# Shaping a minibinder against a stress responsive A/B barrel domain

The target, a bacterial stress responsive A/B barrel domain: MIKHVVAFRMDKKLSADEKTDAMNKMKSLLEALPPKIDELEAAEVGINFNPTDAAFDVVLTTTHLSKEALGTYAGHPEHLEVLAYIRSVISERIVVDYEVS

The starting design, an 81-residue helical minibinder: GSASSSSARREAYEEELAIMIRSARRNVERLRRKGGTPEEIEEMFAFLEAVFADFLSPEALEAFRRYMRELRRELLRRAQQ

A model of the two together, with the target as the first chain:
């Protein structure tokens, strides 16, 4: 089982209201993906409540049965559409992939 | 042994790369069938490279970039017919 964890920083050009709207839209779009993508077992989005200098704004955790499933998810049309939106509203992302059992 | 470990690493690298290549082909062909313009197709290539950089090792990403350049040339040749 694979966990794919991505943290995002929102683009600084966004106003405070624009950031809030964008983070909520990211959460809605990402959490709607599992029923659309067989290779995506689960998607959870957290919005950070404690902004410090080290803090990112949003975290995504996805679950996949294998590295092959993760790769298929990465290129899935439904995922790519959501990612096109996300890339328009973020300035930075970091990624951790790890195996569970 | 060490030969078995080296072989297993090589196989995993090739499998990940093959998955991404198949995905890129599917997505580019979908865009073409929907009537995507040359500019939209170039944007798709750039987007796929950026996305897959999160999933591929540096060596696999370079191999993926070589494949994308070849696919780009093939599509340009087909568009001139």
């Amino acid at each position: 089982m694979i966990k794919h964890v991505v943290a995002f920083r929102m683009d600084k050009k966004l106003s405070a209201d624009e950031k809030t709207d964008a983070m909520n839209k990211m959460k809605s779009l990402l959490e709607a993906l599992p029923p659309k993508i067989d290779e995506l077992e689960a998607a959870e989005v957290g919005i950070n409540f404690n902004p410090t200098d080290a803090a990112f704004d949003v975290v995504l955790t996805t679950t996949h049965l294998s590295k092959e499933a993760l790769g298929t998810y990465a290129g899935h049309p439904e995922h790519l559409e959501v990612l096109a939106y996300i890339r328009s509203v973020i300035s930075e992302r970091i990624v951790v992939d790890y195996e569970v059992s | 042994g060490s030969a078995s470990s080296s072989s297993a690493r090589r196989e995993a690298y090739e499998e990940e790369l093959a998955i991404m290549i198949r995905s890129a082909r599917r997505n580019v062909e979908r865009l073409r069938r929907k009537g995507g313009t040359p500019e939209e197709i170039e944007e798709m290539f750039a987007f796929l490279e950026a996305v897959f950089a999160d999933f591929l090792s540096p060596e696999a990403l370079e191999a993926f970039r070589r494949y994308m350049r070849e696919l780009r040339r093939e599509l340009l040749r087909r568009a001139q017919q």

The site covered a helical stretch of the target from Lys67 to Arg87, plus strand residues including Arg93 and Val95. The binder's helix 1 lay along target Glu68, Gly71, Gly75 and Pro77, while helix 2 faced Leu70, Ala74, Leu80, Leu83 and the strands. All structures and binding effects here were computed, not measured in a laboratory.

## Helix 2 and the Gly71 end of helix 1

The p.Ile19Val/p.Ala50Glu mutant was predicted to be favorable for binding. Binder Val19 kept contact with target Gly71 but let go of Glu68. Glu50 preserved a backbone hydrogen bond to target Arg93 and added a salt bridge to Arg87, a plausible source of the gain, though it was not tested alone. This became the running best.

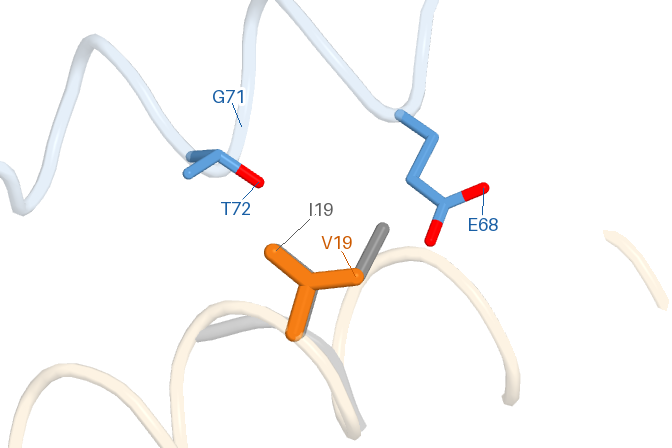
p.Ile19Val near target Glu68, Gly71 and Thr72, with the old side chain gray, the new one orange and target residues blue. Only one of the repeated predictions is pictured each time, with dashes for its possible hydrogen bonds; a bond that most other predictions lack is treated as absent in the text.

As modelled, p.Phe55Leu left the binder holding the target less tightly. The phenylalanine ring had rested against target His4, Leu70 and Ala74. With the smaller leucine, no reliable binding arrangement emerged, and Phe55 stayed.

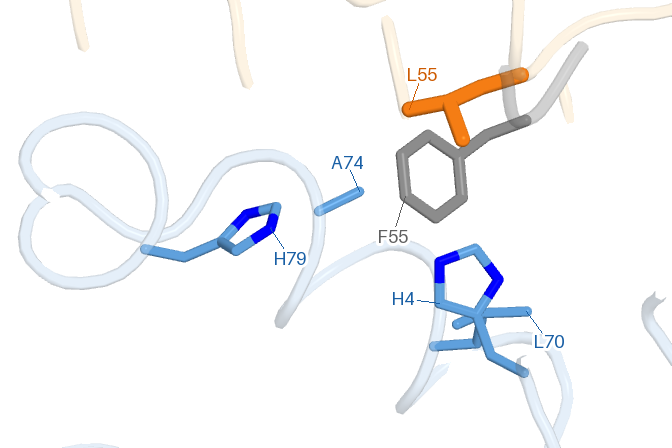
p.Phe55Leu laid onto the earlier design's pose, with target His4, Leu70, Ala74 and His79.

The p.Phe47Met variant was predicted to bind about as well as the running best. Methionine retained target Leu83, Ala84 and Arg87 but lost Leu80. Helix 1 gained contacts around Pro77 while helix 2 shed others, perhaps an even trade. It was not kept.

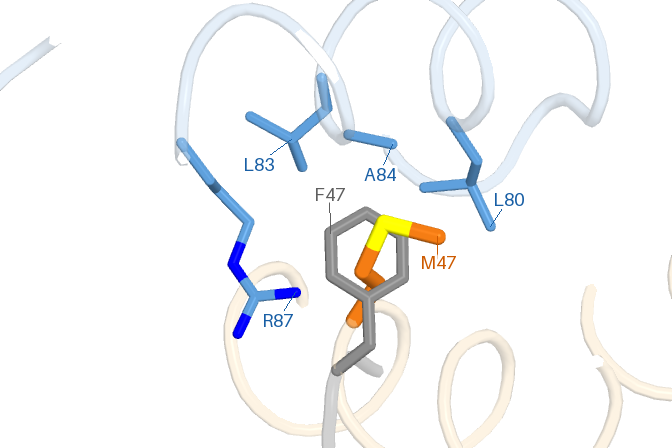
p.Phe47Met beside target Leu80, Leu83, Ala84 and Arg87.

For p.Asp54Ser, the prediction was unfavorable. Binder Asp54 had touched target Val95 and formed a salt bridge with Arg93, which a neutral serine cannot do. The complex became uncertain, and aspartate stayed.

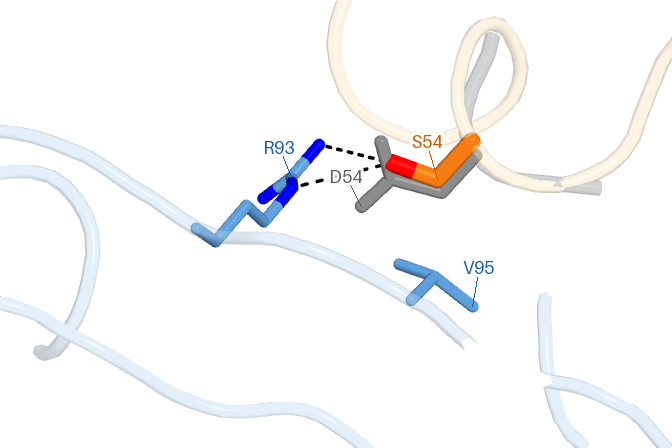
p.Asp54Ser near target Arg93 and Val95.

## Along helix 1 and across to the strands

The p.Val19Met/p.Arg22Tyr mutant was predicted to bind less tightly. Binder Val19 had sat against target Gly71, and Arg22 had grazed Glu68. The mutant could not be placed reliably and was dropped. Extra length at 19 or lost positive charge at 22 might have been responsible.

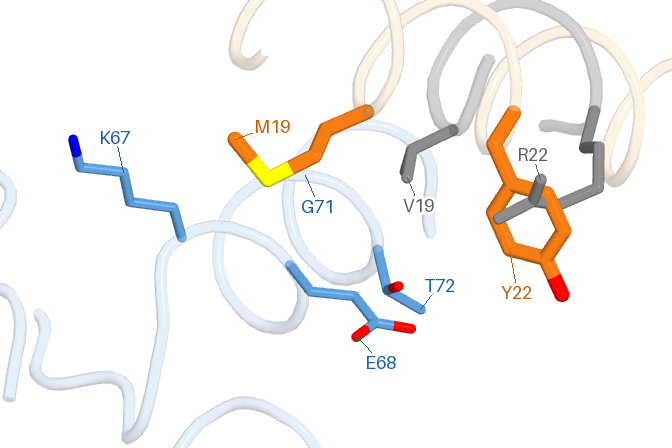
p.Val19Met/p.Arg22Tyr near target Lys67, Glu68, Gly71 and Thr72.

The p.Asn27Trp/p.Arg30Val variant was expected to be less able to bind. Binder Asn27 had hydrogen-bonded to the backbone of target Gly75, and Arg30 had brushed Pro77. A bulky tryptophan would struggle to reproduce that bond, but with two substitutions and no dependable model, the cause stayed open. Neither was kept.

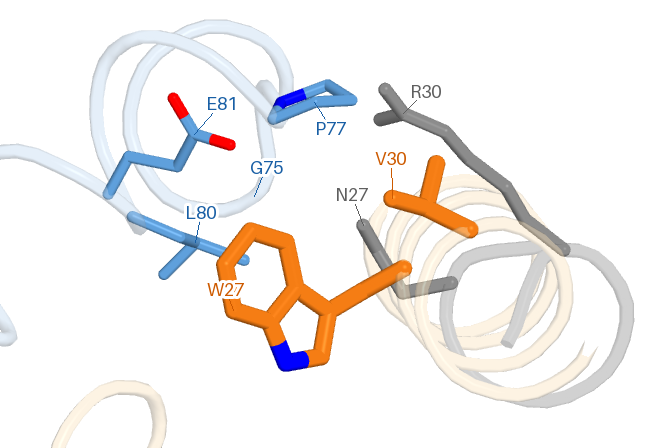
p.Asn27Trp/p.Arg30Val near target Gly75, Pro77, Leu80 and Glu81.

For p.Arg26Phe/p.Gly36Ala/p.Leu61Met, the predicted effect was essentially nil. None of these binder positions had made lasting contact with the target. Phe26 now reached target Pro77, the other two still made none, and Glu50 lost its backbone hydrogen bond to Arg93. The running best stood.

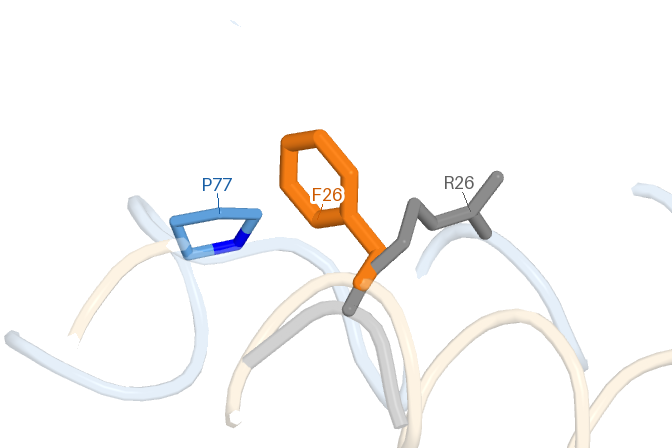
p.Arg26Phe beside target Pro77.

In the prediction, p.Ser23Arg/p.Glu50Asn left the binder holding on far less tightly. Binder Ser23 had hydrogen-bonded to the backbone of target Gly75, where a long arginine may not fit, and Asn50 lacked the charge that had paired with Arg87. Either could have mattered. No trustworthy complex emerged, and both were discarded.

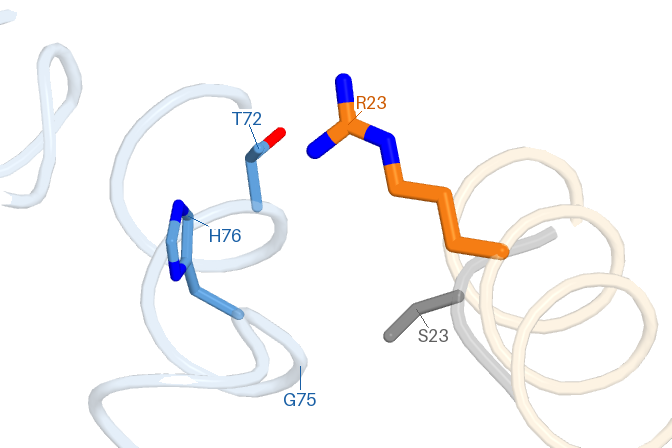
p.Ser23Arg laid onto the earlier design's pose, with target Thr72, Gly75 and His76.

The p.Asp54Glu variant was predicted to be a poorer binder. It kept the negative charge but added a carbon, and its placement was uncertain. Together with the serine result, this suggested that pairing with target Arg93 depended on reach as well as charge. Asp54 remained.

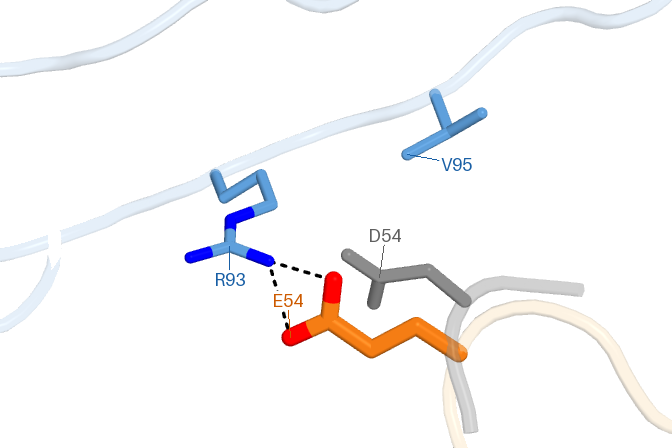
p.Asp54Glu near target Arg93 and Val95.

## The surface from Leu70 to Pro77

For p.Leu56Tyr, the prediction was strongly favorable. Leu56, in the loop after the binder's helix 2, had made no lasting target contact, and tyrosine only skimmed target Gly71, too little to explain the gain.

More changed elsewhere: binder Arg22 formed a salt bridge with target Glu68, and Arg26 hydrogen-bonded to His76 and met Pro77. Meanwhile, the backbone hydrogen bonds involving binder Ser23 and Glu50 were lost, as was Asp54's contact with target Val95. Tyrosine may have acted indirectly, by reseating helix 1. This became the running best.

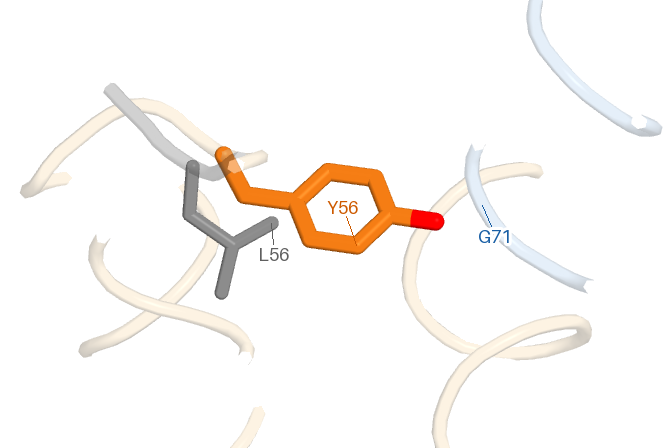
p.Leu56Tyr near target Gly71.

On this background, p.Phe55Leu was predicted to weaken binding greatly. Phenylalanine had touched target His4, Leu70, Tyr73 and Ala74; leucine reached only Leu70. The binder shifted, with Ser23 and Asn27 bonding to target Thr72, while Val19 left Gly71 and Ser23 left Gly75. The ring seemed to help position this version of the binder, and it stayed.

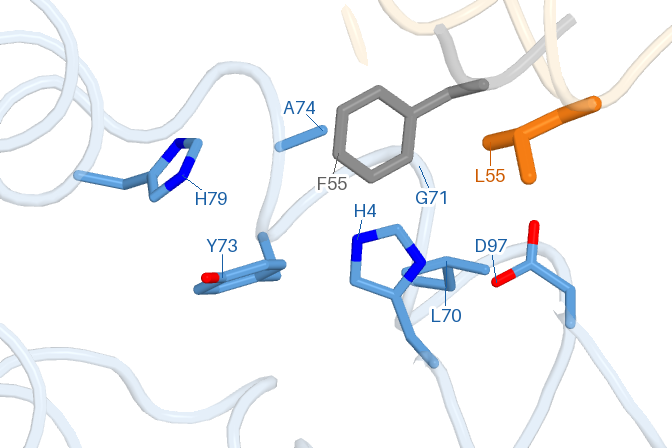
p.Phe55Leu among target His4, Leu70, Tyr73 and Ala74.

The p.Asn27Val variant was expected to bind less well. Valine still touched target Pro77, but its nonpolar side chain could not hydrogen-bond to the Gly75 backbone. That lost bond was the likely cost, and Asn27 was retained.

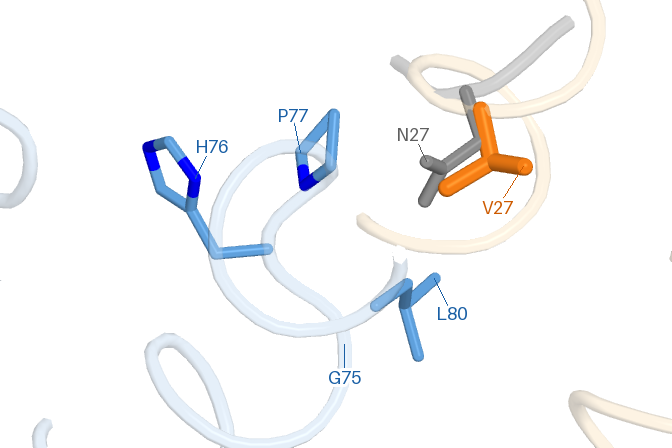
p.Asn27Val beside target Gly75, His76 and Pro77.

For p.Phe52Val, the prediction was strongly unfavorable. Binder Phe52 had covered target Ala74 and Gly75, whose minimal side chains leave room for a broad ring. Valine probably could not fill that space. The mutant had no convincing placement and was set aside.

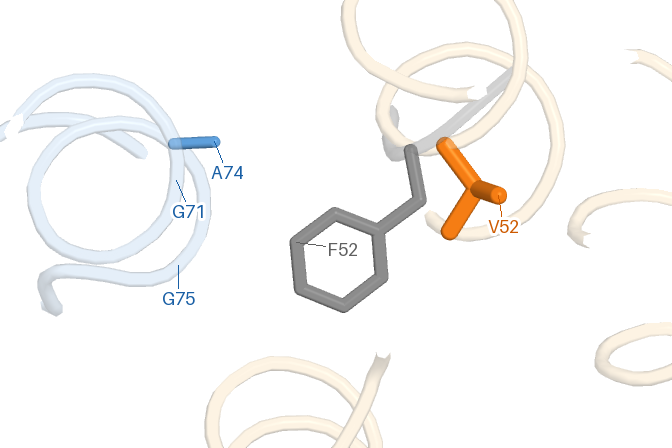
p.Phe52Val near target Gly71, Ala74 and Gly75.

As modelled, p.Phe47Leu/p.Phe55Leu loosened the binder's hold. Of the four target residues Phe47 had touched, Leu47 kept only Leu80, and Leu55 again reached only Leu70. The binder slid once more, bringing Ser23 to target Thr72, and Arg26 traded its bond to His76 for a salt bridge with Glu39. The pair was not carried forward.

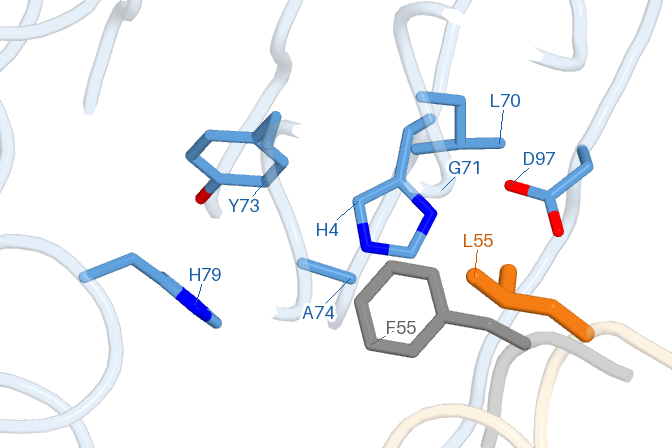
p.Phe55Leu in the double mutant, with target His4, Leu70, Tyr73 and Ala74.

## The Pro77 to Arg87 helix and the Glu68 edge

The p.Ser6Thr/p.Glu29Arg/p.Arg30Tyr variant was predicted to bind about equally well. Binder positions 6 and 29 stayed out of contact. Arg30 had touched target Pro77 and formed salt bridges with Glu78 and Glu81; Tyr30 lay against Pro77 and Glu81 and hydrogen-bonded to the latter. Binder Val51 also moved from target Leu80 and Leu83 to Ala74. The exchanges apparently balanced, and the running best stood.

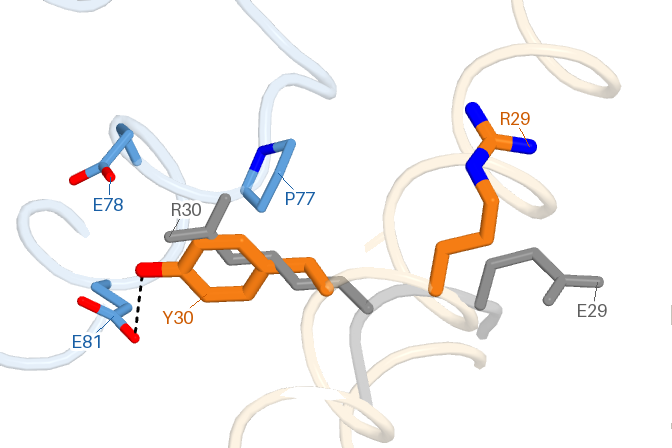
p.Glu29Arg/p.Arg30Tyr near target Pro77, Glu78 and Glu81.

For p.Ser23Thr/p.Arg30Glu/p.Val51Ile, the prediction was strongly unfavorable. Binder Thr23 still met target Gly75, and Ile51 still met Leu80 and Leu83. Glu30 kept Pro77 but lost both salt bridges, putting negative charge near target Glu78 and Glu81. Repulsion was a likely culprit, though crowding by the other two could not be excluded. All three were dropped.

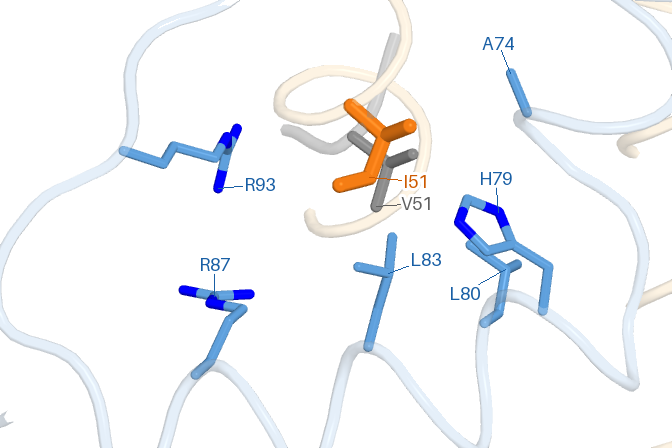
p.Val51Ile near target Ala74, Leu80 and Leu83.

The reversion p.Val19Ile was expected to leave binding about as tight. Both side chains touched target Glu68 and Gly71 on this background, so the extra carbon seemed to add little. Val19 stayed.

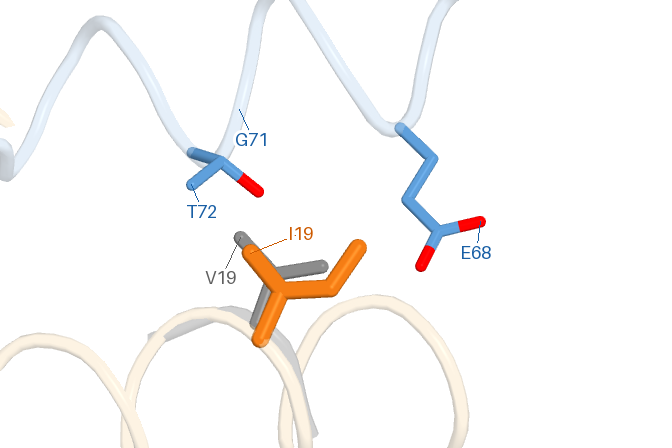
p.Val19Ile beside target Glu68, Gly71 and Thr72.

The p.Arg30Tyr/p.Phe47Leu/p.Phe55Leu variant was predicted to be better able to bind. Binder Tyr30 again replaced arginine's salt bridges with contact along target Pro77 and Glu81 and a hydrogen bond to Glu81. Leu55 still reached only Leu70, but Leu47 now kept Leu80, Leu83, Ala84 and Arg87. Binder Leu48 gained target Gly75 and Glu50 gained a salt bridge to Arg93, while Val51 left Leu80 and Leu83, and Phe52 left Ala74.

Only Tyr30 separated this mutant from the earlier double leucine, so it made the difference in that setting, perhaps by preventing the slide toward target Thr72. All three substitutions were kept.

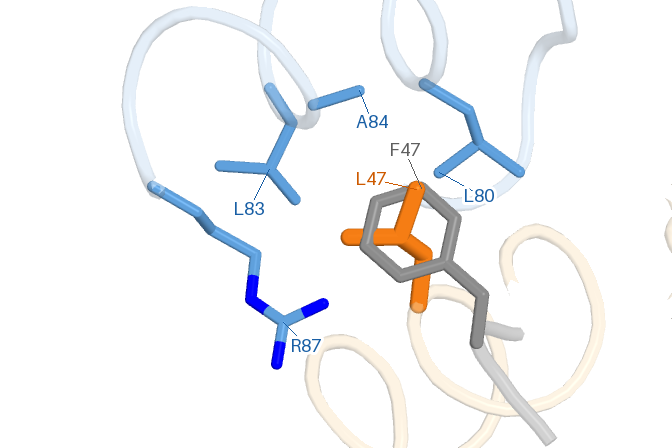
p.Phe47Leu beside target Leu80, Leu83, Ala84 and Arg87.

## What this target wants from a binder

The best design overall carried p.Ile19Val/p.Arg30Tyr/p.Phe47Leu/p.Ala50Glu/p.Phe55Leu/p.Leu56Tyr. It had a confidently modelled interface and was predicted to bind far better than the start.

Its sequence: GSASSSSARREAYEEELAVMIRSARRNVEYLRRKGGTPEEIEEMFALLEEVFADLYSPEALEAFRRYMRELRRELLRRAQQ

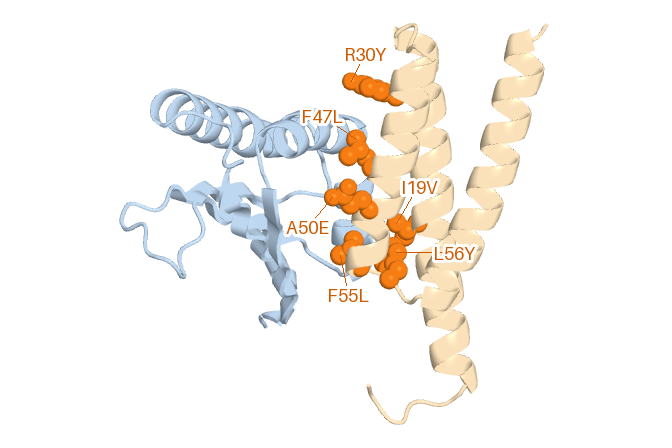
The whole final complex, with the target pale blue, the binder pale orange and side chains that differ from the start as orange spheres.

On the binder's helix 1, the predictions favored valine or isoleucine at 19 over target Gly71, a small serine at 23 against Gly75, and asparagine at 27 to bond with the Gly75 backbone. In the final model, binder Arg22 and Lys34 paired with target Glu68 and Glu81. Position 30 suited arginine or tyrosine, both able to bond with Glu81.

On helix 2, they favored a hydrophobic residue at 47 against target Leu80 and Leu83, phenylalanine at 52 over Gly75, and acidic Glu50 and Asp54 facing Arg87 and Arg93. Tyrosine at 56, just beyond the helix, gave the largest predicted gain despite little direct contact.

The predictions argued against shrinking binder Phe52, replacing Asn27 with a hydrophobic residue, and neutralizing or lengthening Asp54. Less certainly, they disfavored bulk at 23 and negative charge at 30. Position 55 depended on context: its ring was best kept unless leucine came together with Tyr30 and Leu47.